Substitutions in an antibody Fv against a VRR-NUC domain protein

The starting design is an antibody Fv modelled against a VRR-NUC domain-containing protein from Lactobacillales. All structures and binding effects here are computed, not measured.

Target sequence: MESEHSVQSNIMMELSKSGCTVFRSNAGKVRTYDGRNIVLFPKGTPDLLGFRHADGKMFFVEVKNDIGRLRPDQIRFAKFIRQFPVLYGVARSVDDALEIIEGK

Starting design: VH: EVQLVQSGAEVKKPGSSVKVSCKASGGTFRLGRISWVRQAPGQGLEWMGVIISSSGTTNYAQKFQGRVTITADESTSTAYMELSSLRSEDTAVYYCARRRASSLALDSWGQGTLVTVSS VL: NFMLTQPHSVSESPGKTVTISCTRSSGSIDSGYVQWYQQRPGSAPTTVIYEFNLRPSGVPDRFSGSIDSSSNSASLTISGLKTEDEADYYCQSSDSSKYTRVFGGGTKLTVL

The two are predicted to dock like this:
């Protein structure tokens, strides 16, 4: 099976061909040269996010290799985001990602 | 709901091959990942292998490596499992099973196909 | 390669609680998610627990799953047993090094 990085790259390519705009996220903090912390997306934010062109519906896609487990912060994100009318899922292949963005 | 419908029961002689089909229906679904699982009479479930339909990538259980071939045809939403060099111990019900995205559960199963290998 | 060992059979009375164990022979039980399937005679399996302890929609909350790292096992617990729970139960985990699935040998649950 493919590595997580390879799966992520393939997913981005195929989503872009499938009526979506997709971005890689960066999560956590970055310390600036002068010692300040800049807060990026919260830990647990899925690797990919974007929107479906047909209706503007936002999506988050957590990328894992074939059997990878979610971290606790990713589980908390998943539990939180399911309260809202956005698309969320875990993709371990292009097929998974396409299924997620085809949801209601 | 995705529904998986398999081909009918088969009776085969030792040394021959069998090819079982599994057609997915229920809207505009992609096949995704299709696993094949068999169950000999009175026995437990045995995982044979999987195909990722978009790439054609397969993984087989070591026991079946060299005898099993799993394929998929996205244009017909159909997966196939071919088992060669059949023996009497290959007599079993063969299931196809699919998982959804976001879950590792095999939560859609075909009705099963009985393959009987006898001389 | 690893095996998942389940008791061959368990029985218990309606209304009581049963626990079915699933012990992993090598490697950690934590290294791959565990699913539990129910199979009634003549039917394909259905999922009752996935990813250690999650229930699919429609599965009653009297079904629960857990793992125990010290015994290297997963467990399916069914409380408030009903006669309809009589079935074979299989645990299943994944081999992360080979990307394959492994089923336990199955447990026949009898509700008397």

HC and LC mark the antibody's heavy and light chains, each numbered sequentially. In CDR-H3, HC Ser102 hydrogen-bonds to a target strand at Val90, while HC Ala101 rests against an acidic helix. HC arginines form salt bridges with that helix's Asp96, Glu99 and Glu102. The light chain covers the target loop from Asp66 to Leu70. This design is the current lead until a variant outranks it.

Trial 1. Does HC Gly32→Arg/HC Thr57→Val undermine what the current lead already does well?

Result: No, it is predicted to keep pace, and the lead stays. HC Arg32 gains a salt bridge to target Glu99, but HC Arg98 loses its own, so the two may cancel. HC position 57 makes no lasting contact either way.

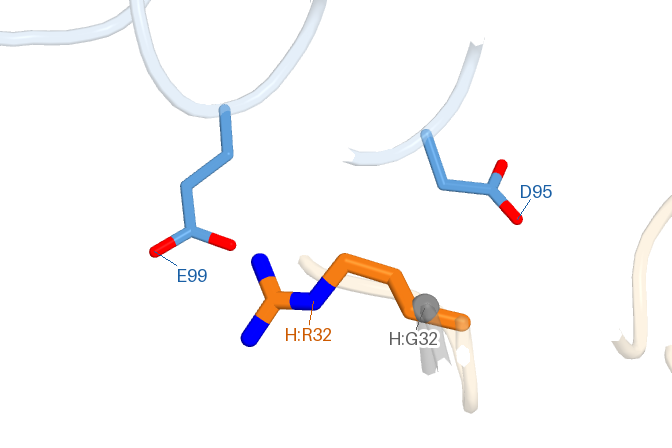
HC Gly32→Arg near target Asp95 and Glu99, with the old residue gray, the new one orange and the target's residues blue. In every panel, a dashed line is a polar contact in that particular model; a bond that most other predictions lack is treated as absent in the text.

Trial 2. Does the antibody bind better with HC Ile52→Ser/HC Ala101→Ser/LC Ser94→Ala?

Result: No, predicted binding is far worse, with no reliable pose. HC Ala101 fits against target Asp96, Glu99 and Ile100, where a hydroxyl may be unwelcome. However, LC Ser94 lies on target Ile67 and HC Ile52 grazes target Ser93 and Asp95, so any of the three could contribute.

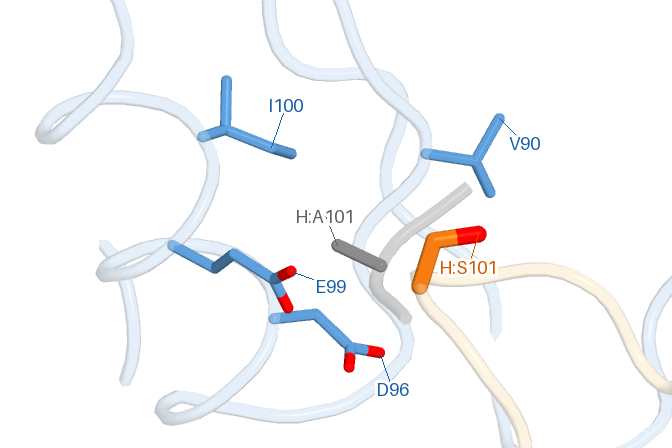
HC Ala101→Ser with target Val90, Asp96, Glu99 and Ile100.

Trial 3. Would HC Phe29→Lys/LC Gly32→Asn help or hurt the interaction?

Result: Help, by prediction, and both enter the current lead. Neither old residue holds a contact. HC Lys29 now brushes target Glu102 and LC Asn32 brushes target Ile67 and Arg69, while LC Ser96 leaves Ile67. Positive charge near the acidic helix plausibly helps, though neither substitution is tested alone.

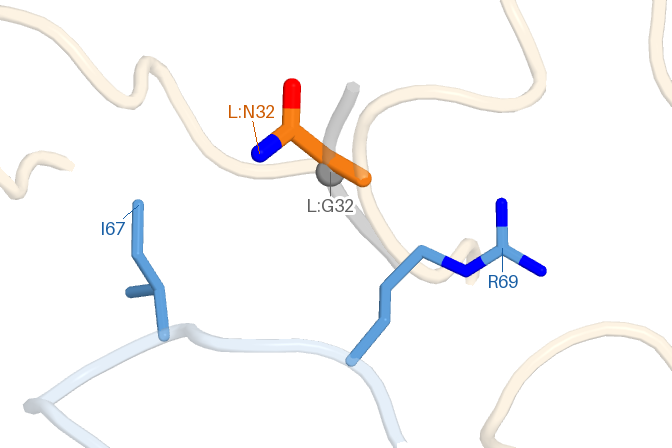
LC Gly32→Asn beside target Ile67 and Arg69.

Trial 4. Is HC Arg30→Tyr/HC Ser102→Asn harmful or helpful?

Result: Harmful, the prediction suggests. HC Tyr30 still lies against target Leu98 but trades the salt bridge with Glu102 for a hydrogen bond. HC Asn102 keeps serine's bonds to target Val90. The cost could be the lost charge, the larger residue by the strand, or both.

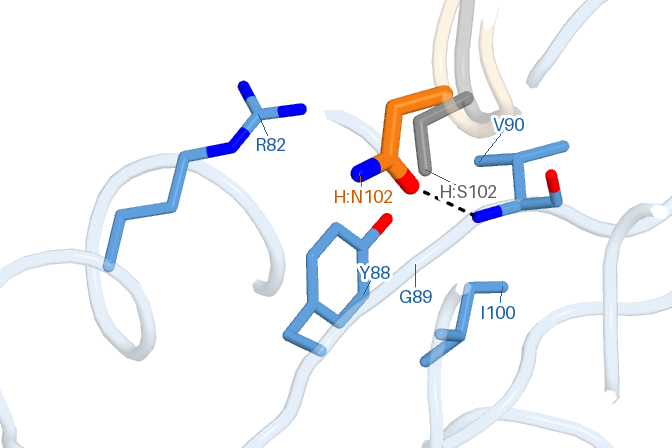
HC Ser102→Asn with target Tyr88, Gly89 and Val90.

Trial 5. Gain, loss or no change from HC Arg100→Asn/HC Ser102→Leu/HC Leu104→Tyr?

Result: A large predicted loss, leaving the antibody's placement uncertain. Leucine lacks the hydroxyl that HC Ser102 offers target Val90, and tyrosine may crowd target Arg92, where HC Leu104 sits. Replacing HC Arg100 also removes a positive charge near target Glu99.

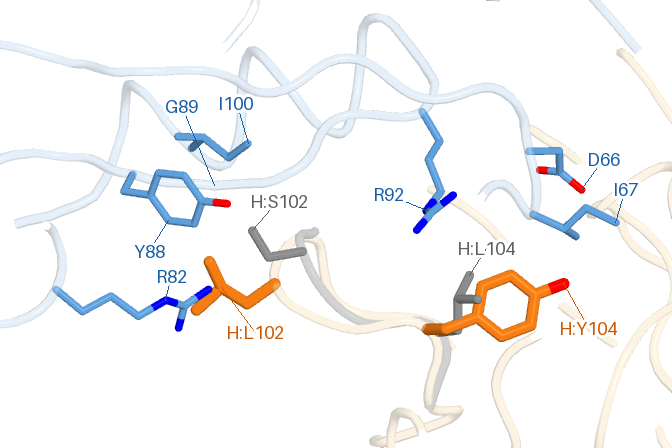
HC Ser102→Leu/HC Leu104→Tyr, overlaid on the earlier pose, near target Gly89 and Arg92.

Trial 6. Does HC Arg30→Ala undermine the current lead's hold on the target?

Result: Yes, modelled binding is weaker. Arginine lies along target Leu98 and pairs with Glu102, whereas alanine reaches neither. This lone substitution indicates that the long, charged side chain matters.

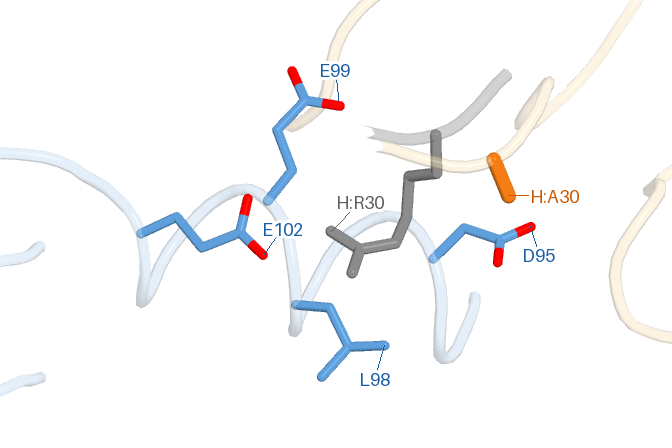
HC Arg30→Ala facing target Leu98 and Glu102.

Trial 7. Does the antibody bind better with HC Gly32→Leu/LC Tyr33→Phe?

Result: No, it is computed to be far worse, and no dependable pose emerges. Phenylalanine lacks the hydroxyl for LC Tyr33's hydrogen bond to the target Leu70 backbone. Leucine may also suit nearby target Asp95 poorly, although bulk alone seems an unlikely cause, since arginine is tolerated at HC position 32.

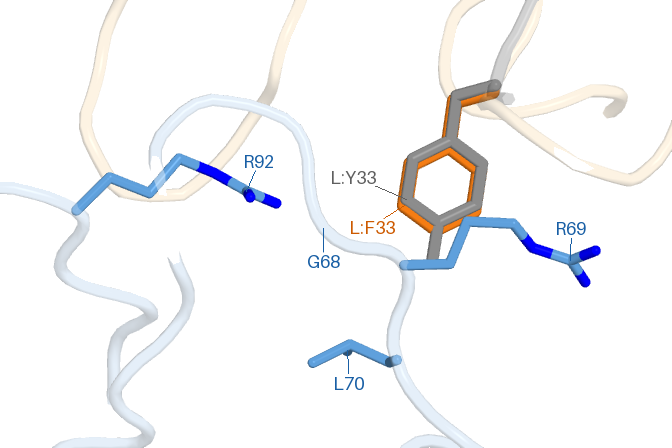
LC Tyr33→Phe, overlaid on the earlier pose, beside target Arg69 and Leu70.

Trial 8. Would HC Ser102→Gln help or hurt the interaction?

Result: Hurt, and badly, in the prediction. Glutamine stays against target Gly89 but bonds to the backbone of Tyr88, giving up both the main-chain and side-chain bonds to Val90. Serine is probably short enough to let the two backbones pair while its hydroxyl reinforces them.

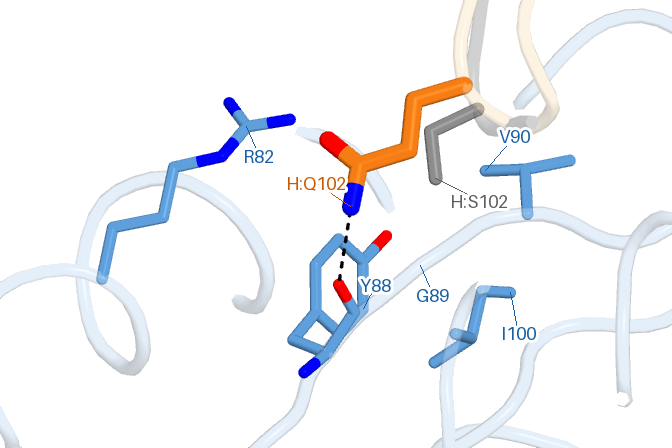
HC Ser102→Gln with target Tyr88, Gly89 and Val90.

Trial 9. Is HC Ser102→Asp/HC Leu104→Glu/LC Asp30→Gly harmful or helpful?

Result: Very harmful, as modelled, with no trustworthy placement. Charged aspartate cannot donate serine's hydrogen bond to target Val90, and glutamate replaces a nonpolar contact with target Arg92. Glycine may loosen the LC backbone that bonds to target Arg69. Their separate effects are unknown.

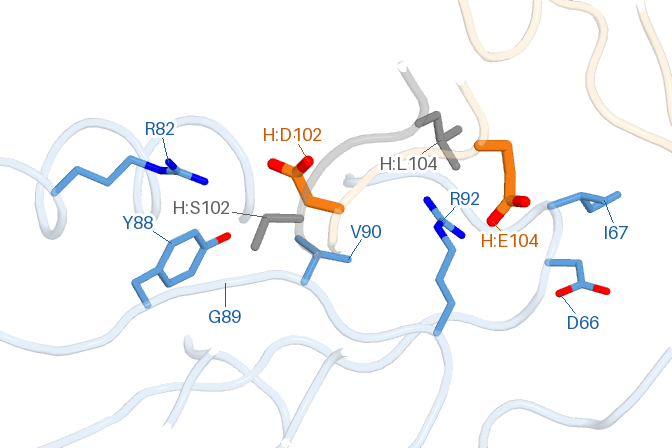
HC Ser102→Asp/HC Leu104→Glu near target Val90 and Arg92.

Trial 10. Gain, loss or no change from LC Asn32→His/LC Tyr33→Asp?

Result: A large computed loss. Neither new residue keeps hold of the target, so the ring's contact with target Arg69 and the bond to Leu70 disappear. LC Tyr99 also comes off target Met1 and Ile67. An opposite charge near Arg69 seems a poor substitute for tyrosine's reach and flat surface, though histidine may share the blame.

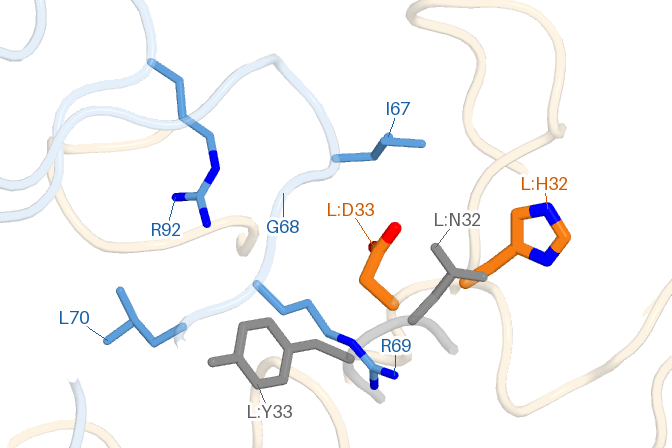
LC Asn32→His/LC Tyr33→Asp with target Ile67, Arg69 and Leu70.

Trial 11. Does HC Arg30→Phe/HC Ala101→Asn undermine what the current lead does well?

Result: Yes, severely, according to a prediction that yields no convincing pose. Phenylalanine cannot form the salt bridge to target Glu102, and asparagine may be too large or polar for alanine's place against the helix.

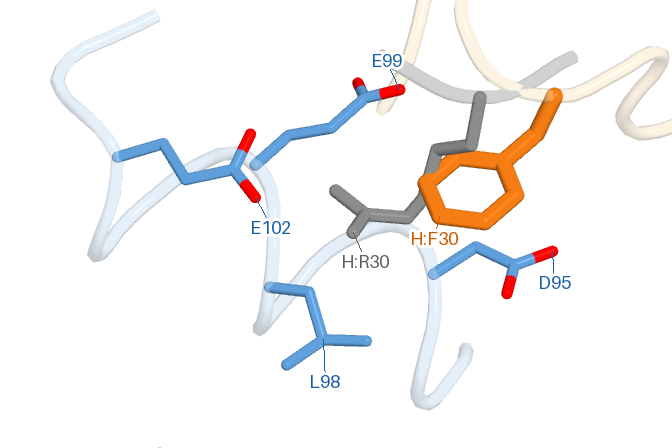
HC Arg30→Phe facing target Leu98 and Glu102.

Trial 12. Does the antibody bind better with LC Tyr99→Arg?

Result: No, expected binding is about the same, and tyrosine stays. Arginine keeps the contacts with target Met1 and Asp66 but drops Ile67, suggesting that this aromatic ring is dispensable.

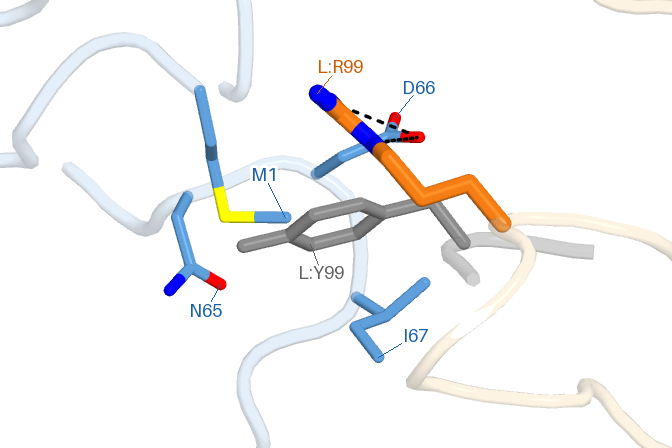
LC Tyr99→Arg with target Met1, Asp66 and Ile67.

Trial 13. Would HC Ile52→Thr help or hurt the interaction?

Result: It is predicted to help, and joins the current lead. Both residues only graze target Ser93 and Asp95, a polar patch that may prefer threonine. Elsewhere, HC Leu104 gains contact with target Ile67 and HC Arg99 no longer sits close to the like-charged target Arg92, although HC Arg33 loses its bond to that residue's backbone. The benefit may therefore be indirect.

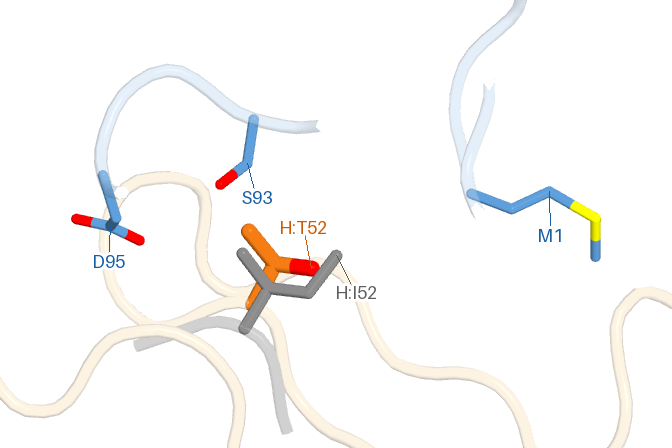
HC Ile52→Thr near target Ser93 and Asp95.

Trial 14. Is HC Leu104→Glu/LC Phe52→Arg harmful or helpful?

Result: Very harmful, by computation, with the pose left in doubt. HC Leu104 rests on target Ile67 and Arg92, and LC Phe52 on target Arg69. Both nonpolar side chains become charged, and the new arginine may repel Arg69.

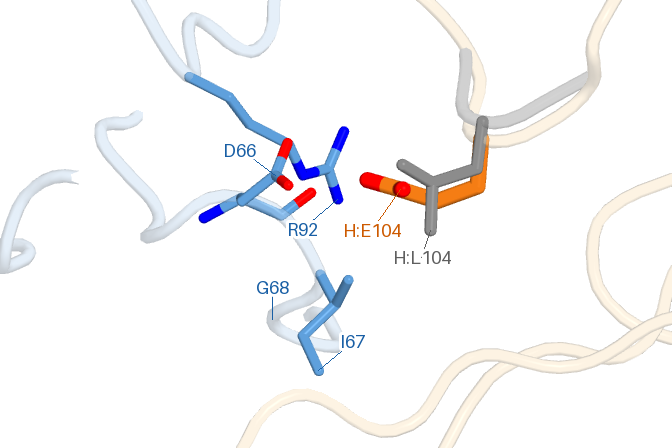
HC Leu104→Glu, overlaid on the earlier pose, near target Ile67 and Arg92.

Trial 15. Gain, loss or no change from HC Thr58→His/LC Asp30→Glu/LC Tyr99→Gly?

Result: A predicted gain, and all three enter the current lead. LC Gly99 gives up tyrosine's close contact with target Met1 and Ile67, while LC Arg101 gains a salt bridge to target Asp66, perhaps using the freed space. LC Glu30 preserves the backbone bond to target Arg69. HC His58 loses threonine's faint touch on Met1, and HC Leu104 leaves Ile67.

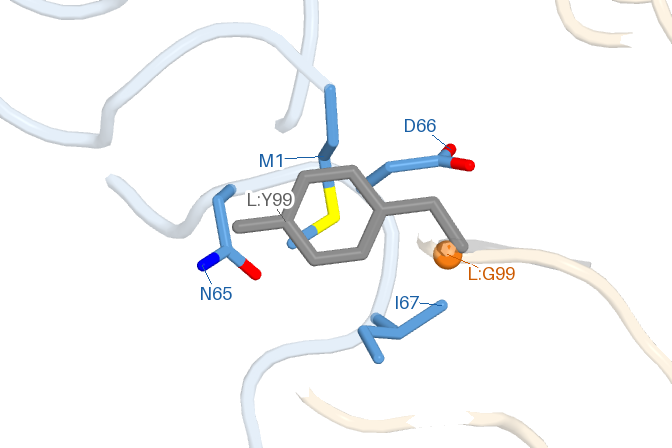
LC Tyr99→Gly with target Met1, Asp66 and Ile67.

Trial 16. Does HC His58→Thr undermine the current lead?

Result: Yes, predicted binding is worse, so histidine stays. Neither residue steadily touches the target here, yet the reversal loses the bridge between LC Arg101 and target Asp66. Histidine may support that bridge indirectly, but the contacts do not show how.

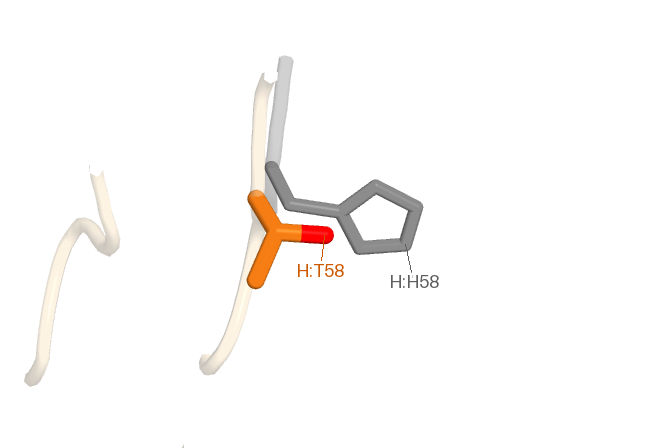
HC His58→Thr, with no target residue close enough to draw.

Trial 17. Does the antibody bind better with HC Arg30→Tyr/HC Ser102→Asp/HC Leu104→Ala?

Result: No, modelled binding is far worse. HC Tyr30 spreads along the helix but has no salt bridge to target Glu102. HC Asp102 loses the bonds to target Val90, HC Ala104 misses target Arg92, and HC Arg99 loses its bridge to target Asp96. New contacts, including HC Ser53 with target Asp95, apparently cannot compensate.

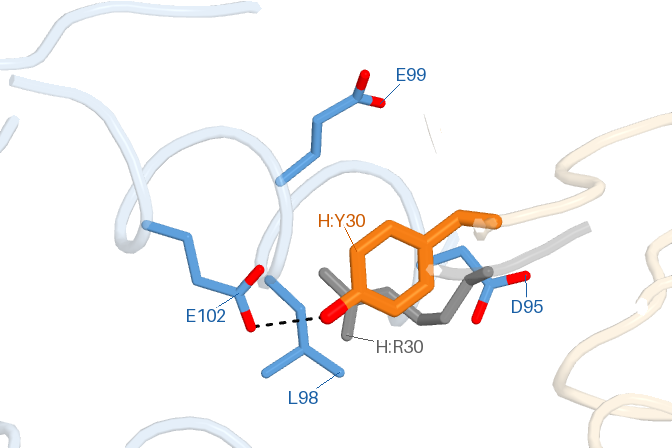
HC Arg30→Tyr with target Asp95, Leu98, Glu99 and Glu102.

The best design comes from trial 15 and is predicted to bind far better than the start, with a confidently modelled interface. It carries HC Phe29→Lys/HC Ile52→Thr/HC Thr58→His and LC Asp30→Glu/LC Gly32→Asn/LC Tyr99→Gly.

Final design: VH: EVQLVQSGAEVKKPGSSVKVSCKASGGTKRLGRISWVRQAPGQGLEWMGVITSSSGTHNYAQKFQGRVTITADESTSTAYMELSSLRSEDTAVYYCARRRASSLALDSWGQGTLVTVSS VL: NFMLTQPHSVSESPGKTVTISCTRSSGSIESNYVQWYQQRPGSAPTTVIYEFNLRPSGVPDRFSGSIDSSSNSASLTISGLKTEDEADYYCQSSDSSKGTRVFGGGTKLTVL

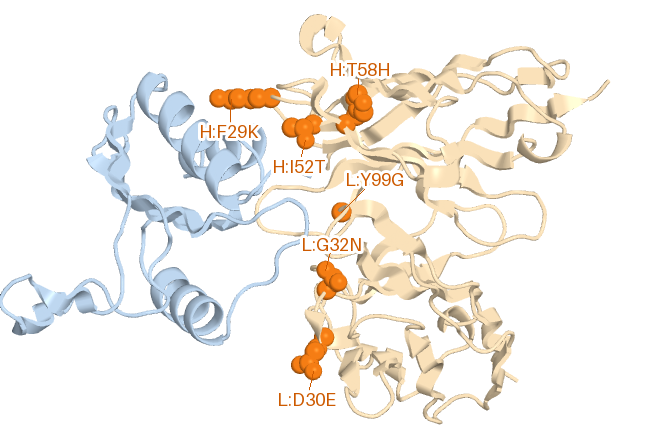
The final complex, with the target pale blue, the antibody pale orange and side chains that differ from the start as orange spheres.

Against this target, the predictions favor a small hydrogen-bond donor, HC Ser102, at the strand residue Val90, and a long cation, HC Arg30, across Leu98 and Glu102. Single substitutions support both, along with HC Thr52 and HC His58, which may act indirectly. The favored design also meets target Asp96 with HC Arg99, target Asp95 with HC Ser54, and target Asp66 with HC Arg33 and LC Arg101.

Less certainly, because they change only in combinations, the predictions favor a small HC Ala101 against the helix, a nonpolar HC Leu104 on target Arg92, and aromatic LC Tyr33 and LC Phe52 on target Arg69, with the tyrosine also bonding to Leu70. LC position 99 needs no ring. The changes to avoid are enlarging or charging HC Ser102, giving up the charge of HC Arg30, and putting charged side chains where nonpolar surfaces lie against the target's arginines.